# Substitutions in a nanobody against nitrogen regulatory protein P-II

The target was nitrogen regulatory protein P-II: MNEEPNVLITAFIKPNMEGHVVKALHDLPEFPGFTIDRIRGQGRGRGAGGQFHATEYNFSYQEHLQMQIVCREAISGEICSRIARAAWTGSKGDGIIFTQVVKNFLRIRTDGKQGGAPE

The starting nanobody, numbered sequentially rather than by an antibody scheme, was: QVQLQESGGGLVEAGGSLRLSCLGSGLFGSLNFNGWFRQAPGKEREFVASISRSGRRTNYADSVKGRFTISRDNAKNTVYLQMSSLKPEDTAVYYCAGFKLWSPAVWGQGTQVTVSS

Here is the predicted structure of the unmutated complex.
């Protein structure tokens, strides 16, 4: 039985806020690292101005970054708060943050021991 | 349930200074961070500044950096915006906001700041 679960934090943020968010995370005393993907999507605001006119040749998407972080649940609130504050512009398309429970976690390389012993 | 109330707005000449206050009530200490936004007539609401619960981390819009300072006094449940070197383009309704994870943001009613040339 694990003492504390791991969580996956997923954030969709505006690309121009990447530097702000990364800077806000660097000050964590034990930074878990992150991965970033470029994604395209259509949010609830339906693009600029909040109006959507879908046609067969009008595929207007907004680009976002998907940031993913696996961490212990105990620090996930602080991480989410830093991301939210750094990404907050007050305009439509600021993005979303959500979390998921990580059922199993394995560090592929361990300190001096390949493949780590199971618990 | 948090309520936010702004004060300190008014009319000021260009180059002048104002200090806005945002008084929180209810579960103010449950907010993760606070911020100031502004909305000029005919424009979208825009970010001005934010501050963490502890007060140690702040963020500013480029247009106000070096002129505005956000601060807080947790004993008084109050967030401040010290504005200096004010310009006519700073004219707007200023809104205090609070953010709590997994909940909608909390907004005050706004206070008018008018900067005359």
């Amino acid at each position: 039985m694990n003492e504390e679960p791991n969580v996956l934090i997923t954030a969709f943020i505006k690309p121009n806020m990447e530097g702000h968010v990364v800077k806000a995370l660097h000050d964590l005393p034990e930074f878990p690292g992150f991965t970033i993907d470029r994604i395209r999507g259509q949010g609830r605001g339906r693009g600029a101005g909040g109006q959507f006119h879908a046609t067969e040749y009008n595929f207007s998407y907004q680009e976002h970054l998907q940031m993913q972080i696996v961490c212990r649940e105990a620090i996930s609130g602080e991480i989410c708060s830093r991301i939210a504050r750094a990404a907050w512009t007050g305009s439509k398309g600021d993005g979303i943050i959500f979390t998921q429970v990580v059922k199993n976690f394995l560090r592929i390389r361990t300190d001096g021991k390949q493949g780590g012993a199971p618990e | 349930q948090v309520q936010l109330q702004e004060s300190g707005g008014g009319l000021v000449e260009a180059g002048g200074s104002l200090r806005l206050s945002c008084l929180g009530s209810g579960l103010f200490g449950s907010l993760n961070f606070n911020g100031w936004f502004r909305q000029a007539p005919g424009k979208e609401r825009e970010f001005v500044a934010s501050i963490s619960r502890s007060g140690r981390r702040t963020n500013y819009a480029d247009s106000v950096k070096g002129r505005f300072t956000i601060s807080r006094d947790n004993a008084k449940n109050t967030v401040y915006l010290q504005m200096s070197s004010l310009k006519p383009e700073d004219t707007a309704v200023y809104y205090c906001a609070g953010f709590k994870l997994w909940s909608p943001a909390v907004w005050g009613q706004g206070t008018q700041v008018t900067v005359s040339s």

All structures and binding outcomes described here were computed, not measured.

## The CDR3 loop and its neighbors

Design 1 carried p.Ser50Met + p.Leu101Trp. In the binder, Ser50 of CDR2 had rested against target Arg85, and Leu101 of CDR3 against target Gly77, Cys80 and Ser81. The prediction flagged this pair as probably far looser than the starting nanobody. No reliable bound arrangement emerged. Either larger side chain may have crowded the target helix.

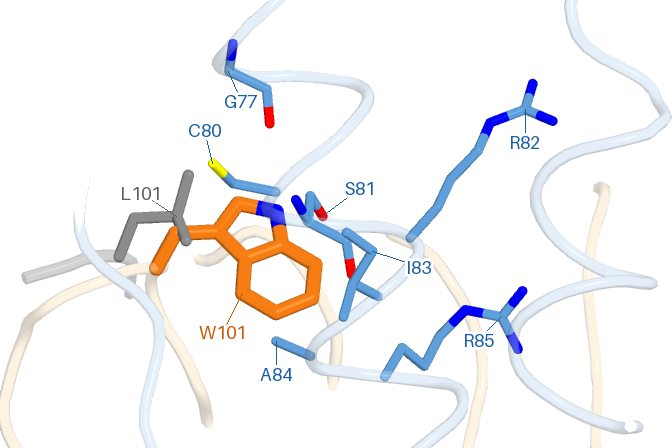
The p.Leu101Trp site, with the variant laid onto the earlier pose, shows the old side chain in gray, the new one in orange, and target residues including Gly77, Cys80 and Ser81 in blue. Each close-up shows one of several predicted models, with close polar atoms joined by dashes; the text follows the consensus of the predictions, so the two can differ.

Design 2, p.Arg57Ile + p.Leu101Ile, replaced the same leucine along with Arg57, which had formed a salt bridge to target Asp27 but lay near the like charges of target Arg82 and Arg85. The predicted effect on affinity was severely detrimental. The nanobody could not be placed with confidence, so neither change could be singled out.

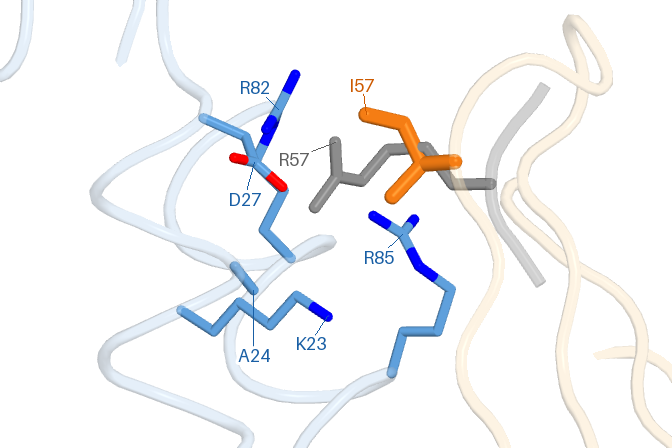
The p.Arg57Ile site is shown with target Asp27, Arg82 and Arg85.

Design 3, p.Gly35Ala + p.Leu101Val, shortened that leucine and added a methyl group at CDR1 Gly35, which had grazed target Trp88. This was a large predicted loss for binding, with no dependable pose. Valine may have lacked the reach to cover the helix.

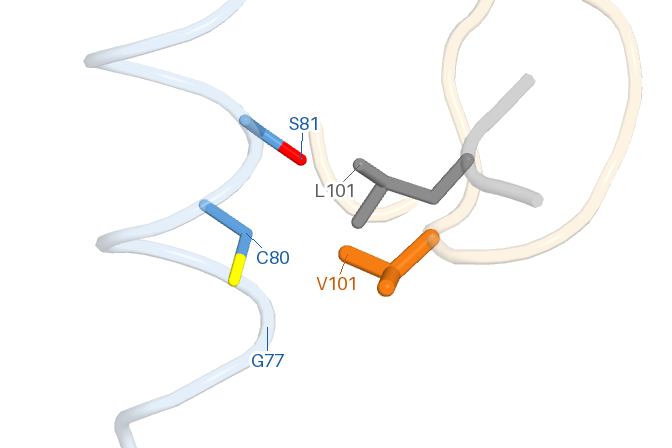
The p.Leu101Val site is shown with target Gly77, Cys80 and Ser81.

## CDR2 and the charged helical surface

Design 4 combined p.Gly29Asn + p.Arg57Asp + p.Asn59Gly. Gly29 had made no lasting contact, Arg57 had faced target Asp27 and the two arginines, and Asn59 had brushed target Arg85 and Ala86. The computed binding outlook was positive, and this became the running best. Asp57 formed a salt bridge to target Arg82, although it lay near the negative Asp27. Binder Ser50 gained a hydrogen bond to target Arg85, and binder Asn32 met target Ser81. Asn29 and Gly59 made little or no contact, so charge reversal was a plausible cause, though it was not isolated.

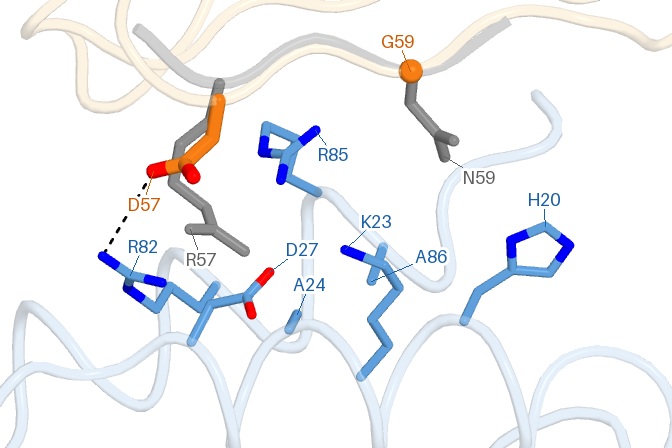
The p.Arg57Asp + p.Asn59Gly sites appear with target Asp27, Arg82, Arg85 and Ala86.

Design 5 introduced p.Phe33Tyr + p.Thr58Ala. Phe33 of CDR1 had nestled against target Ala84, Arg85 and Trp88, whereas Thr58 had only skimmed Arg85. As modeled, the pair appeared to impair binding greatly, and no convincing complex formed. The snug phenylalanine site may have had no room for a hydroxyl, although Ala58 could also have contributed.

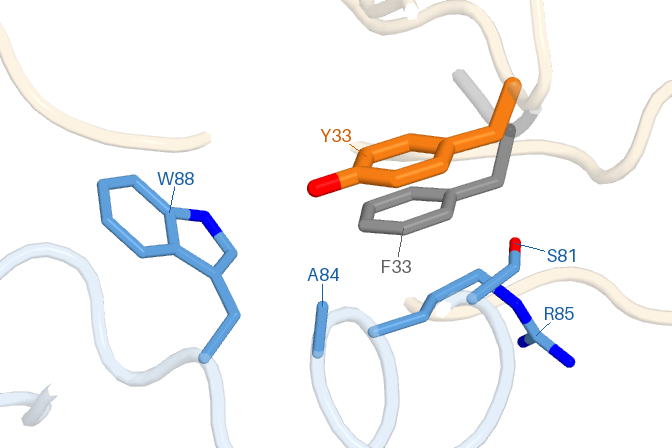
The p.Phe33Tyr site appears with target Ala84, Arg85 and Trp88.

Design 6, p.Asp57Tyr, replaced only the aspartate paired with target Arg82. In the prediction, this variant seemed to bind less strongly than the running best. Tyr57 lay against Arg82 and hydrogen-bonded to it, but the salt bridge disappeared, as did the hydrogen bond from binder Ser50 to target Arg85. A neutral ring apparently could not make up for the lost charge.

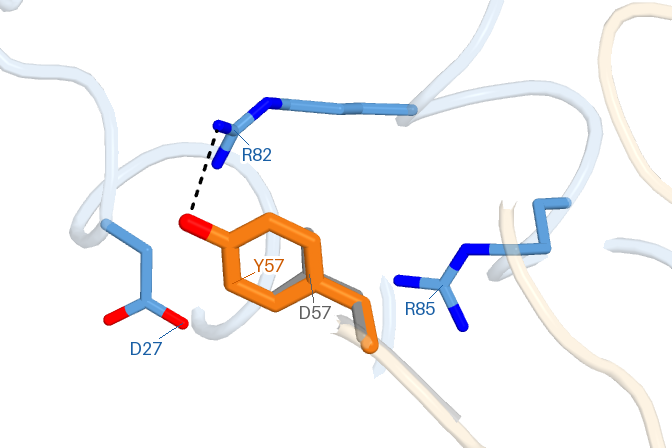
The p.Asp57Tyr site is drawn with target Asp27, Arg82 and Arg85.

## Around target Trp88

Design 7, p.Phe99Val, trimmed a CDR3 residue that had leaned on target Ala84. It was flagged as probably tighter in the model and became the running best. Val99 contacted target Trp88, and framework Phe37 gained contact with target Thr89, while binder Asn32 and Trp102 eased away from target Ser81 and Phe98, respectively. The smaller hydrophobic side chain may have let the Trp88 loop settle more closely.

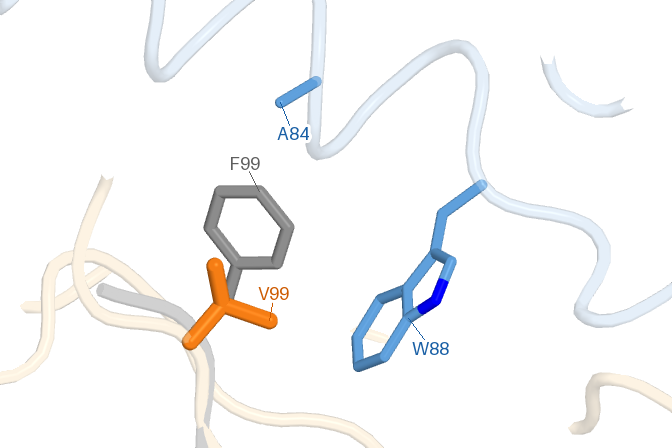
The p.Phe99Val site is drawn with target Ala84 and Trp88.

Design 8 carried p.Gly35Asn + p.Ser50Arg. Gly35 had bordered target Trp88, while Ser50 had touched that ring and hydrogen-bonded to target Arg85. The expected effect on affinity was strongly detrimental, and the binding pose was unresolved. Arg50 may have repelled Arg85, and either substitution could have overfilled the space.

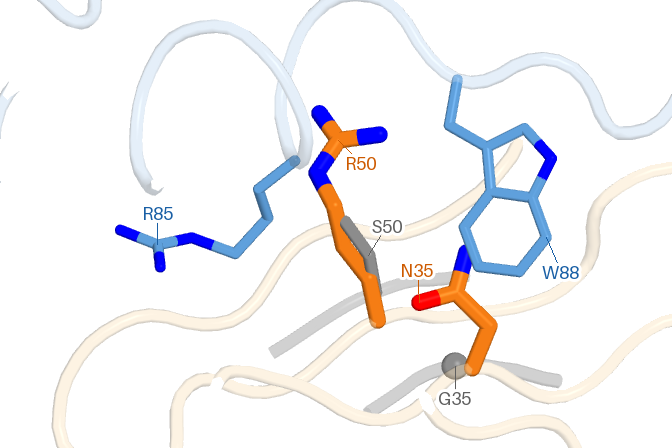
The p.Gly35Asn + p.Ser50Arg sites are shown with target Arg85 and Trp88.

Design 9 combined p.Asn32Gln + p.Asp57Tyr + p.Trp102Phe. Asn32 had grazed target Ser81, Asp57 had paired with target Arg82, and Trp102 had covered target Cys80, Ile97 and Thr99. The combination was a large modeled loss for binding. All three new side chains made only glancing contact, suggesting that the salt bridge and the broad tryptophan surface had been given up for little return.

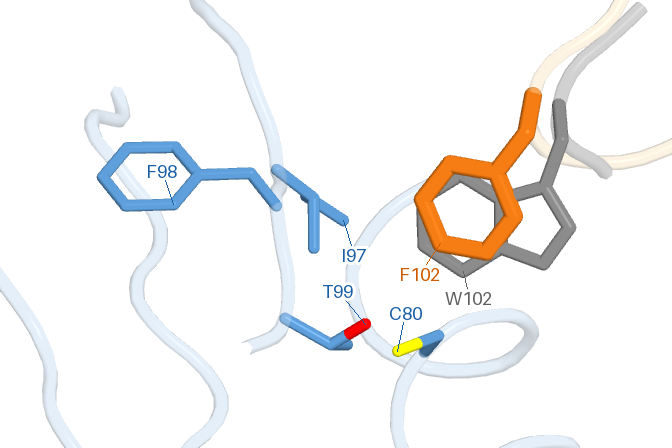
The p.Trp102Phe site is shown with target Cys80, Ile97, Phe98 and Thr99.

Design 10 made p.Gly35Ala alone, at the edge of target Trp88. Its predicted binding outlook was neutral, and it was not kept. Ala35 and binder Trp107 both gained packing against Trp88, and binder Asn32 against target Ser81, but binder Ser50 lost its contact with Trp88. These changes may have offset one another. Because alanine was tolerated here, Val101 became the likelier culprit in design 3.

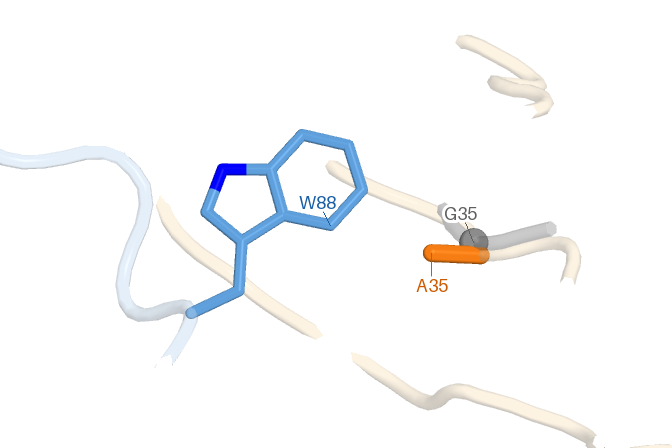
The p.Gly35Ala site appears beside target Trp88.

## The helix face at target Ser81

Design 11, p.Asn32His + p.Gly35Ser, altered two CDR1 residues that had lightly touched target Ser81 and Trp88, respectively. In the model, the pair appeared to impair binding. His32 and Ser35 both packed against those partners, but binder Ser50 left Trp88, and binder Asp57 approached the like charge of target Glu78. That repulsion, or the burial of a serine hydroxyl, may have outweighed the added contact.

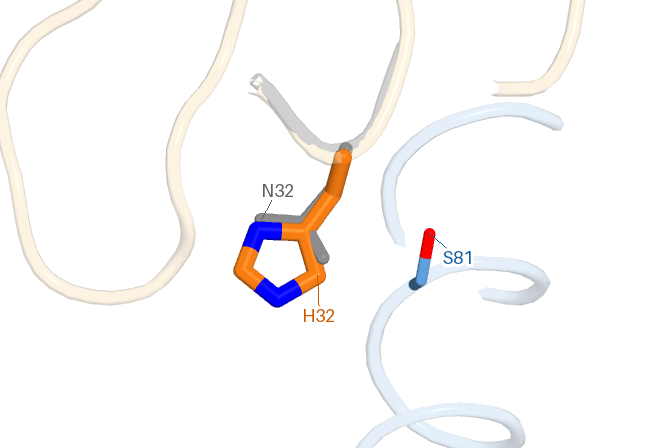
The p.Asn32His site appears beside target Ser81.

Design 12 carried p.Asn32Thr + p.Ser52Asn + p.Leu101Val. Asn32 and Ser52 had skimmed target Ser81 and Arg85, respectively, while Leu101 had spanned target Gly77, Cys80 and Ser81. The variant was predicted to bind far less strongly than the running best. Thr32 and Asn52 remained peripheral, and Val101 packed only against Ser81, again suggesting that valine was too short.

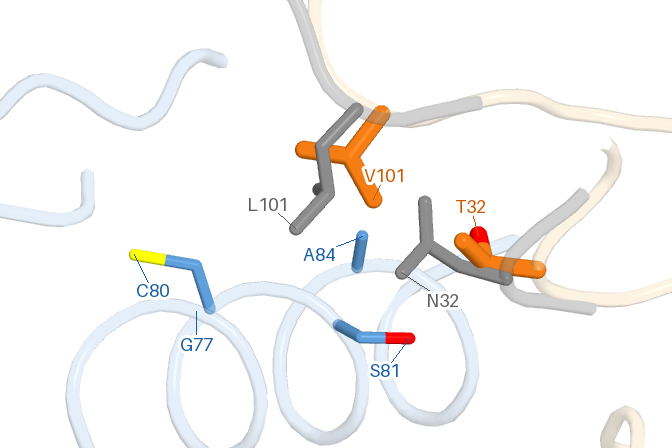
The p.Asn32Thr + p.Leu101Val sites are drawn with target Gly77, Cys80, Ser81 and Ala84.

Design 13, p.Phe33Val + p.Gly59Pro + p.Leu101Phe, changed the same leucine, the ring lying against target Ala84, Arg85 and Trp88, and a glycine at the fringe of Arg85. The model flagged it as probably far looser, without a trustworthy pose. Lost aromatic packing, a backbone constrained by proline and crowding at position 101 were all possible causes.

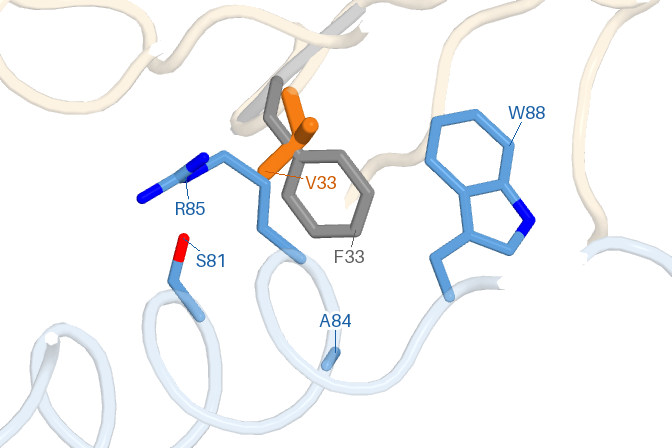
The p.Phe33Val site, with the variant overlaid on the earlier pose, is shown with target Ala84, Arg85 and Trp88.

## Target Arg85 and the flanking hydrophobic surfaces

Design 14, p.Gly35Ala + p.Ser52Gly, changed residues in marginal contact with target Trp88 and Arg85, respectively. The predicted effect on affinity was beneficial, and both were carried forward. Ala35 pressed against Trp88 as binder Ser50 withdrew from it, and Gly52 remained peripheral. Binder Asp57 now formed salt bridges to both target Arg82 and Arg85 and no longer lay close to target Asp27. Since Ala35 alone had been neutral, Gly52, by itself or together with Ala35, probably helped CDR2 position its charge.

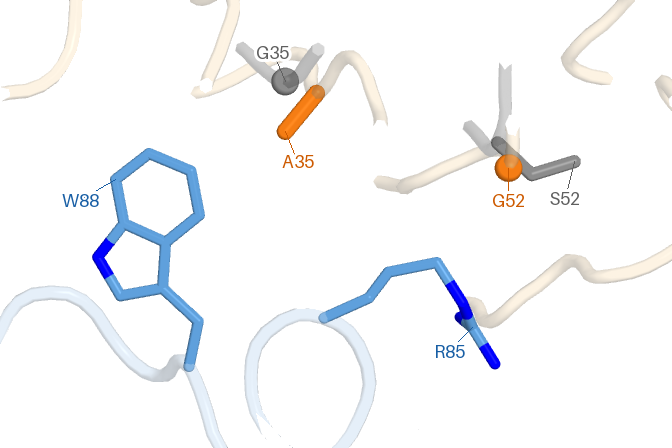
The p.Gly35Ala + p.Ser52Gly sites are shown with target Arg85 and Trp88.

Design 15 introduced p.Ser50Arg + p.Gly59Ile. Ser50 had hydrogen-bonded to target Arg85, which Gly59 had only brushed. The pair was a large computed loss for binding and yielded no reliable complex. As in design 8, a bulky positive side chain beside Arg85 was a plausible cause.

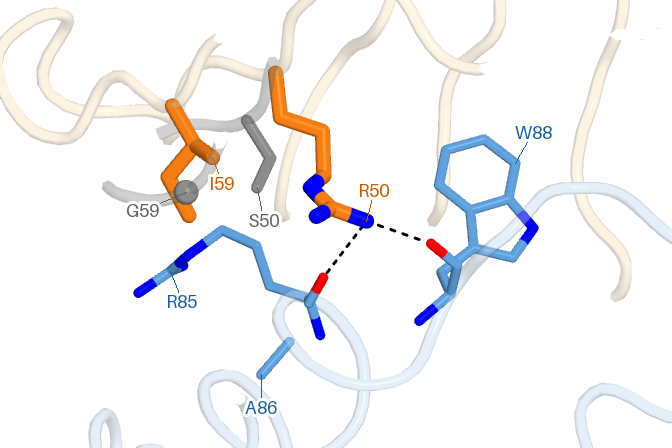
The p.Ser50Arg + p.Gly59Ile sites appear with target Arg85, Ala86 and Trp88.

Design 16 made p.Trp102Phe alone, shrinking the CDR3 ring system that had covered target Cys80, Ile97 and Thr99. The modeled binding outlook was negative. Phe102 scarcely reached Ile97, suggesting that the larger indole was needed to span the target's helix and strand.

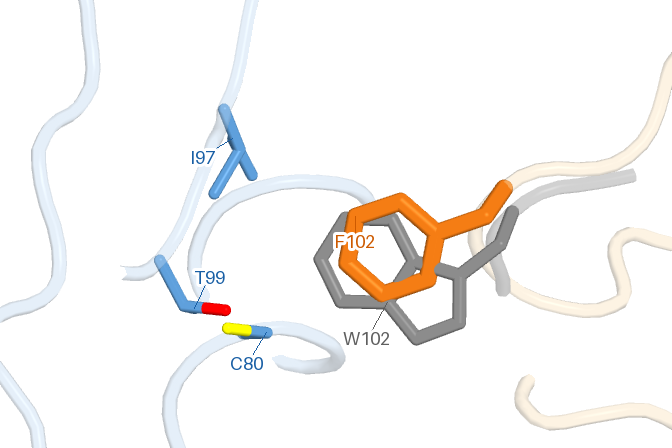
The p.Trp102Phe site appears with target Cys80, Ile97 and Thr99.

Design 17, p.Phe33Ala, removed the ring that had contacted target Ala84, Arg85 and Trp88. As modeled, this single substitution appeared to impair binding severely, leaving no well-defined pose. A methyl group presumably could not fill the space between the helix and Trp88.

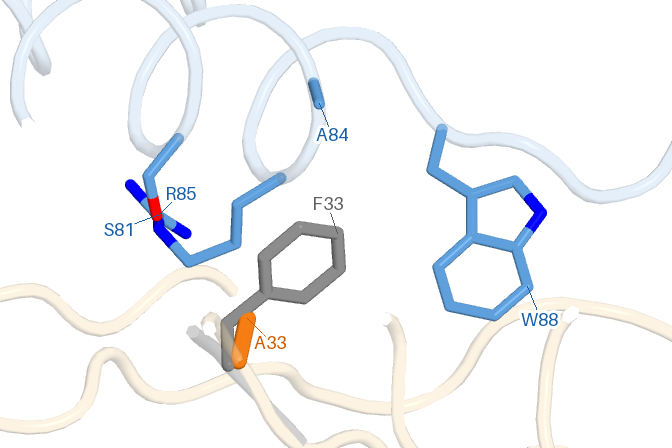
The p.Phe33Ala site, with the variant overlaid on the earlier pose, is drawn with target Ala84, Arg85 and Trp88.

Design 18, p.Ser50Ala + p.Leu101Phe, changed the serine bonded to target Arg85 and the leucine lying over target Gly77, Cys80 and Ser81. In the prediction, it seemed to bind far less strongly than the running best. Its placement was too uncertain to reveal contacts, but a lost hydrogen bond or an ill-fitting ring could have been responsible.

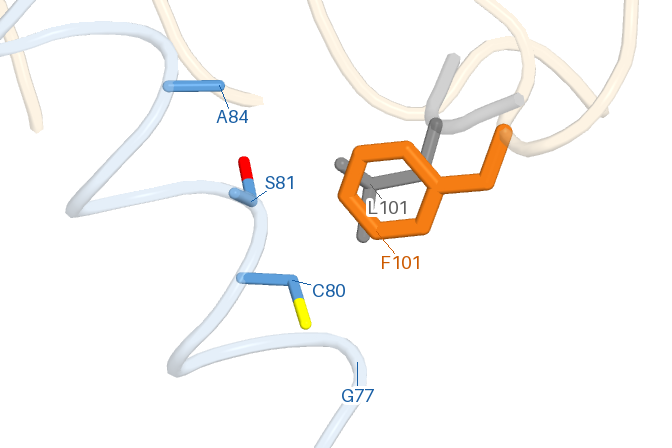
The p.Leu101Phe site is drawn with target Gly77, Cys80, Ser81 and Ala84.

## The interface as a whole

Design 14 was the best overall and was predicted to bind far better than the starting nanobody. It carried p.Gly29Asn + p.Gly35Ala + p.Ser52Gly + p.Arg57Asp + p.Asn59Gly + p.Phe99Val, and its interface was modeled with confidence.

Its sequence was: QVQLQESGGGLVEAGGSLRLSCLGSGLFNSLNFNAWFRQAPGKEREFVASIGRSGRDTGYADSVKGRFTISRDNAKNTVYLQMSSLKPEDTAVYYCAGVKLWSPAVWGQGTQVTVSS

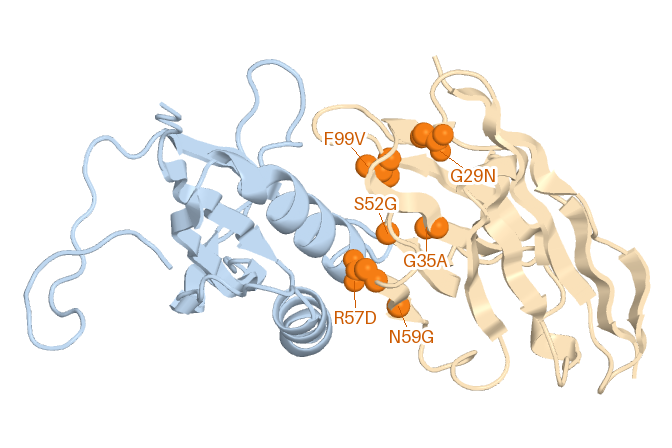
The whole complex shows the target in pale blue and the binder in pale orange, with side chains that differ from the start as orange spheres.

The predictions favored a hydrophobic cradle for target Trp88, built from binder Phe33, Ala35, Phe37, Ala97, Val99, Ala105 and Trp107, with binder Phe37 and Phe47 meeting target Thr89. Position 33 did best with phenylalanine, whereas position 99 preferred compact valine. Nearby, binder Leu101 suited the target helix, and binder Trp102 reached from that helix to the strand. Opposite target Arg82 and Arg85, the predictions favored a negative charge at binder position 57 and a small hydrogen-bonding serine at 50, with Gly52 helpful in combination with Ala35.

They argued against shrinking Phe33 or Trp102 and against trading Asp57 for tyrosine. Every replacement of Ser50 or Leu101, and both polar residues tried at position 35, also fared poorly, although always alongside other substitutions.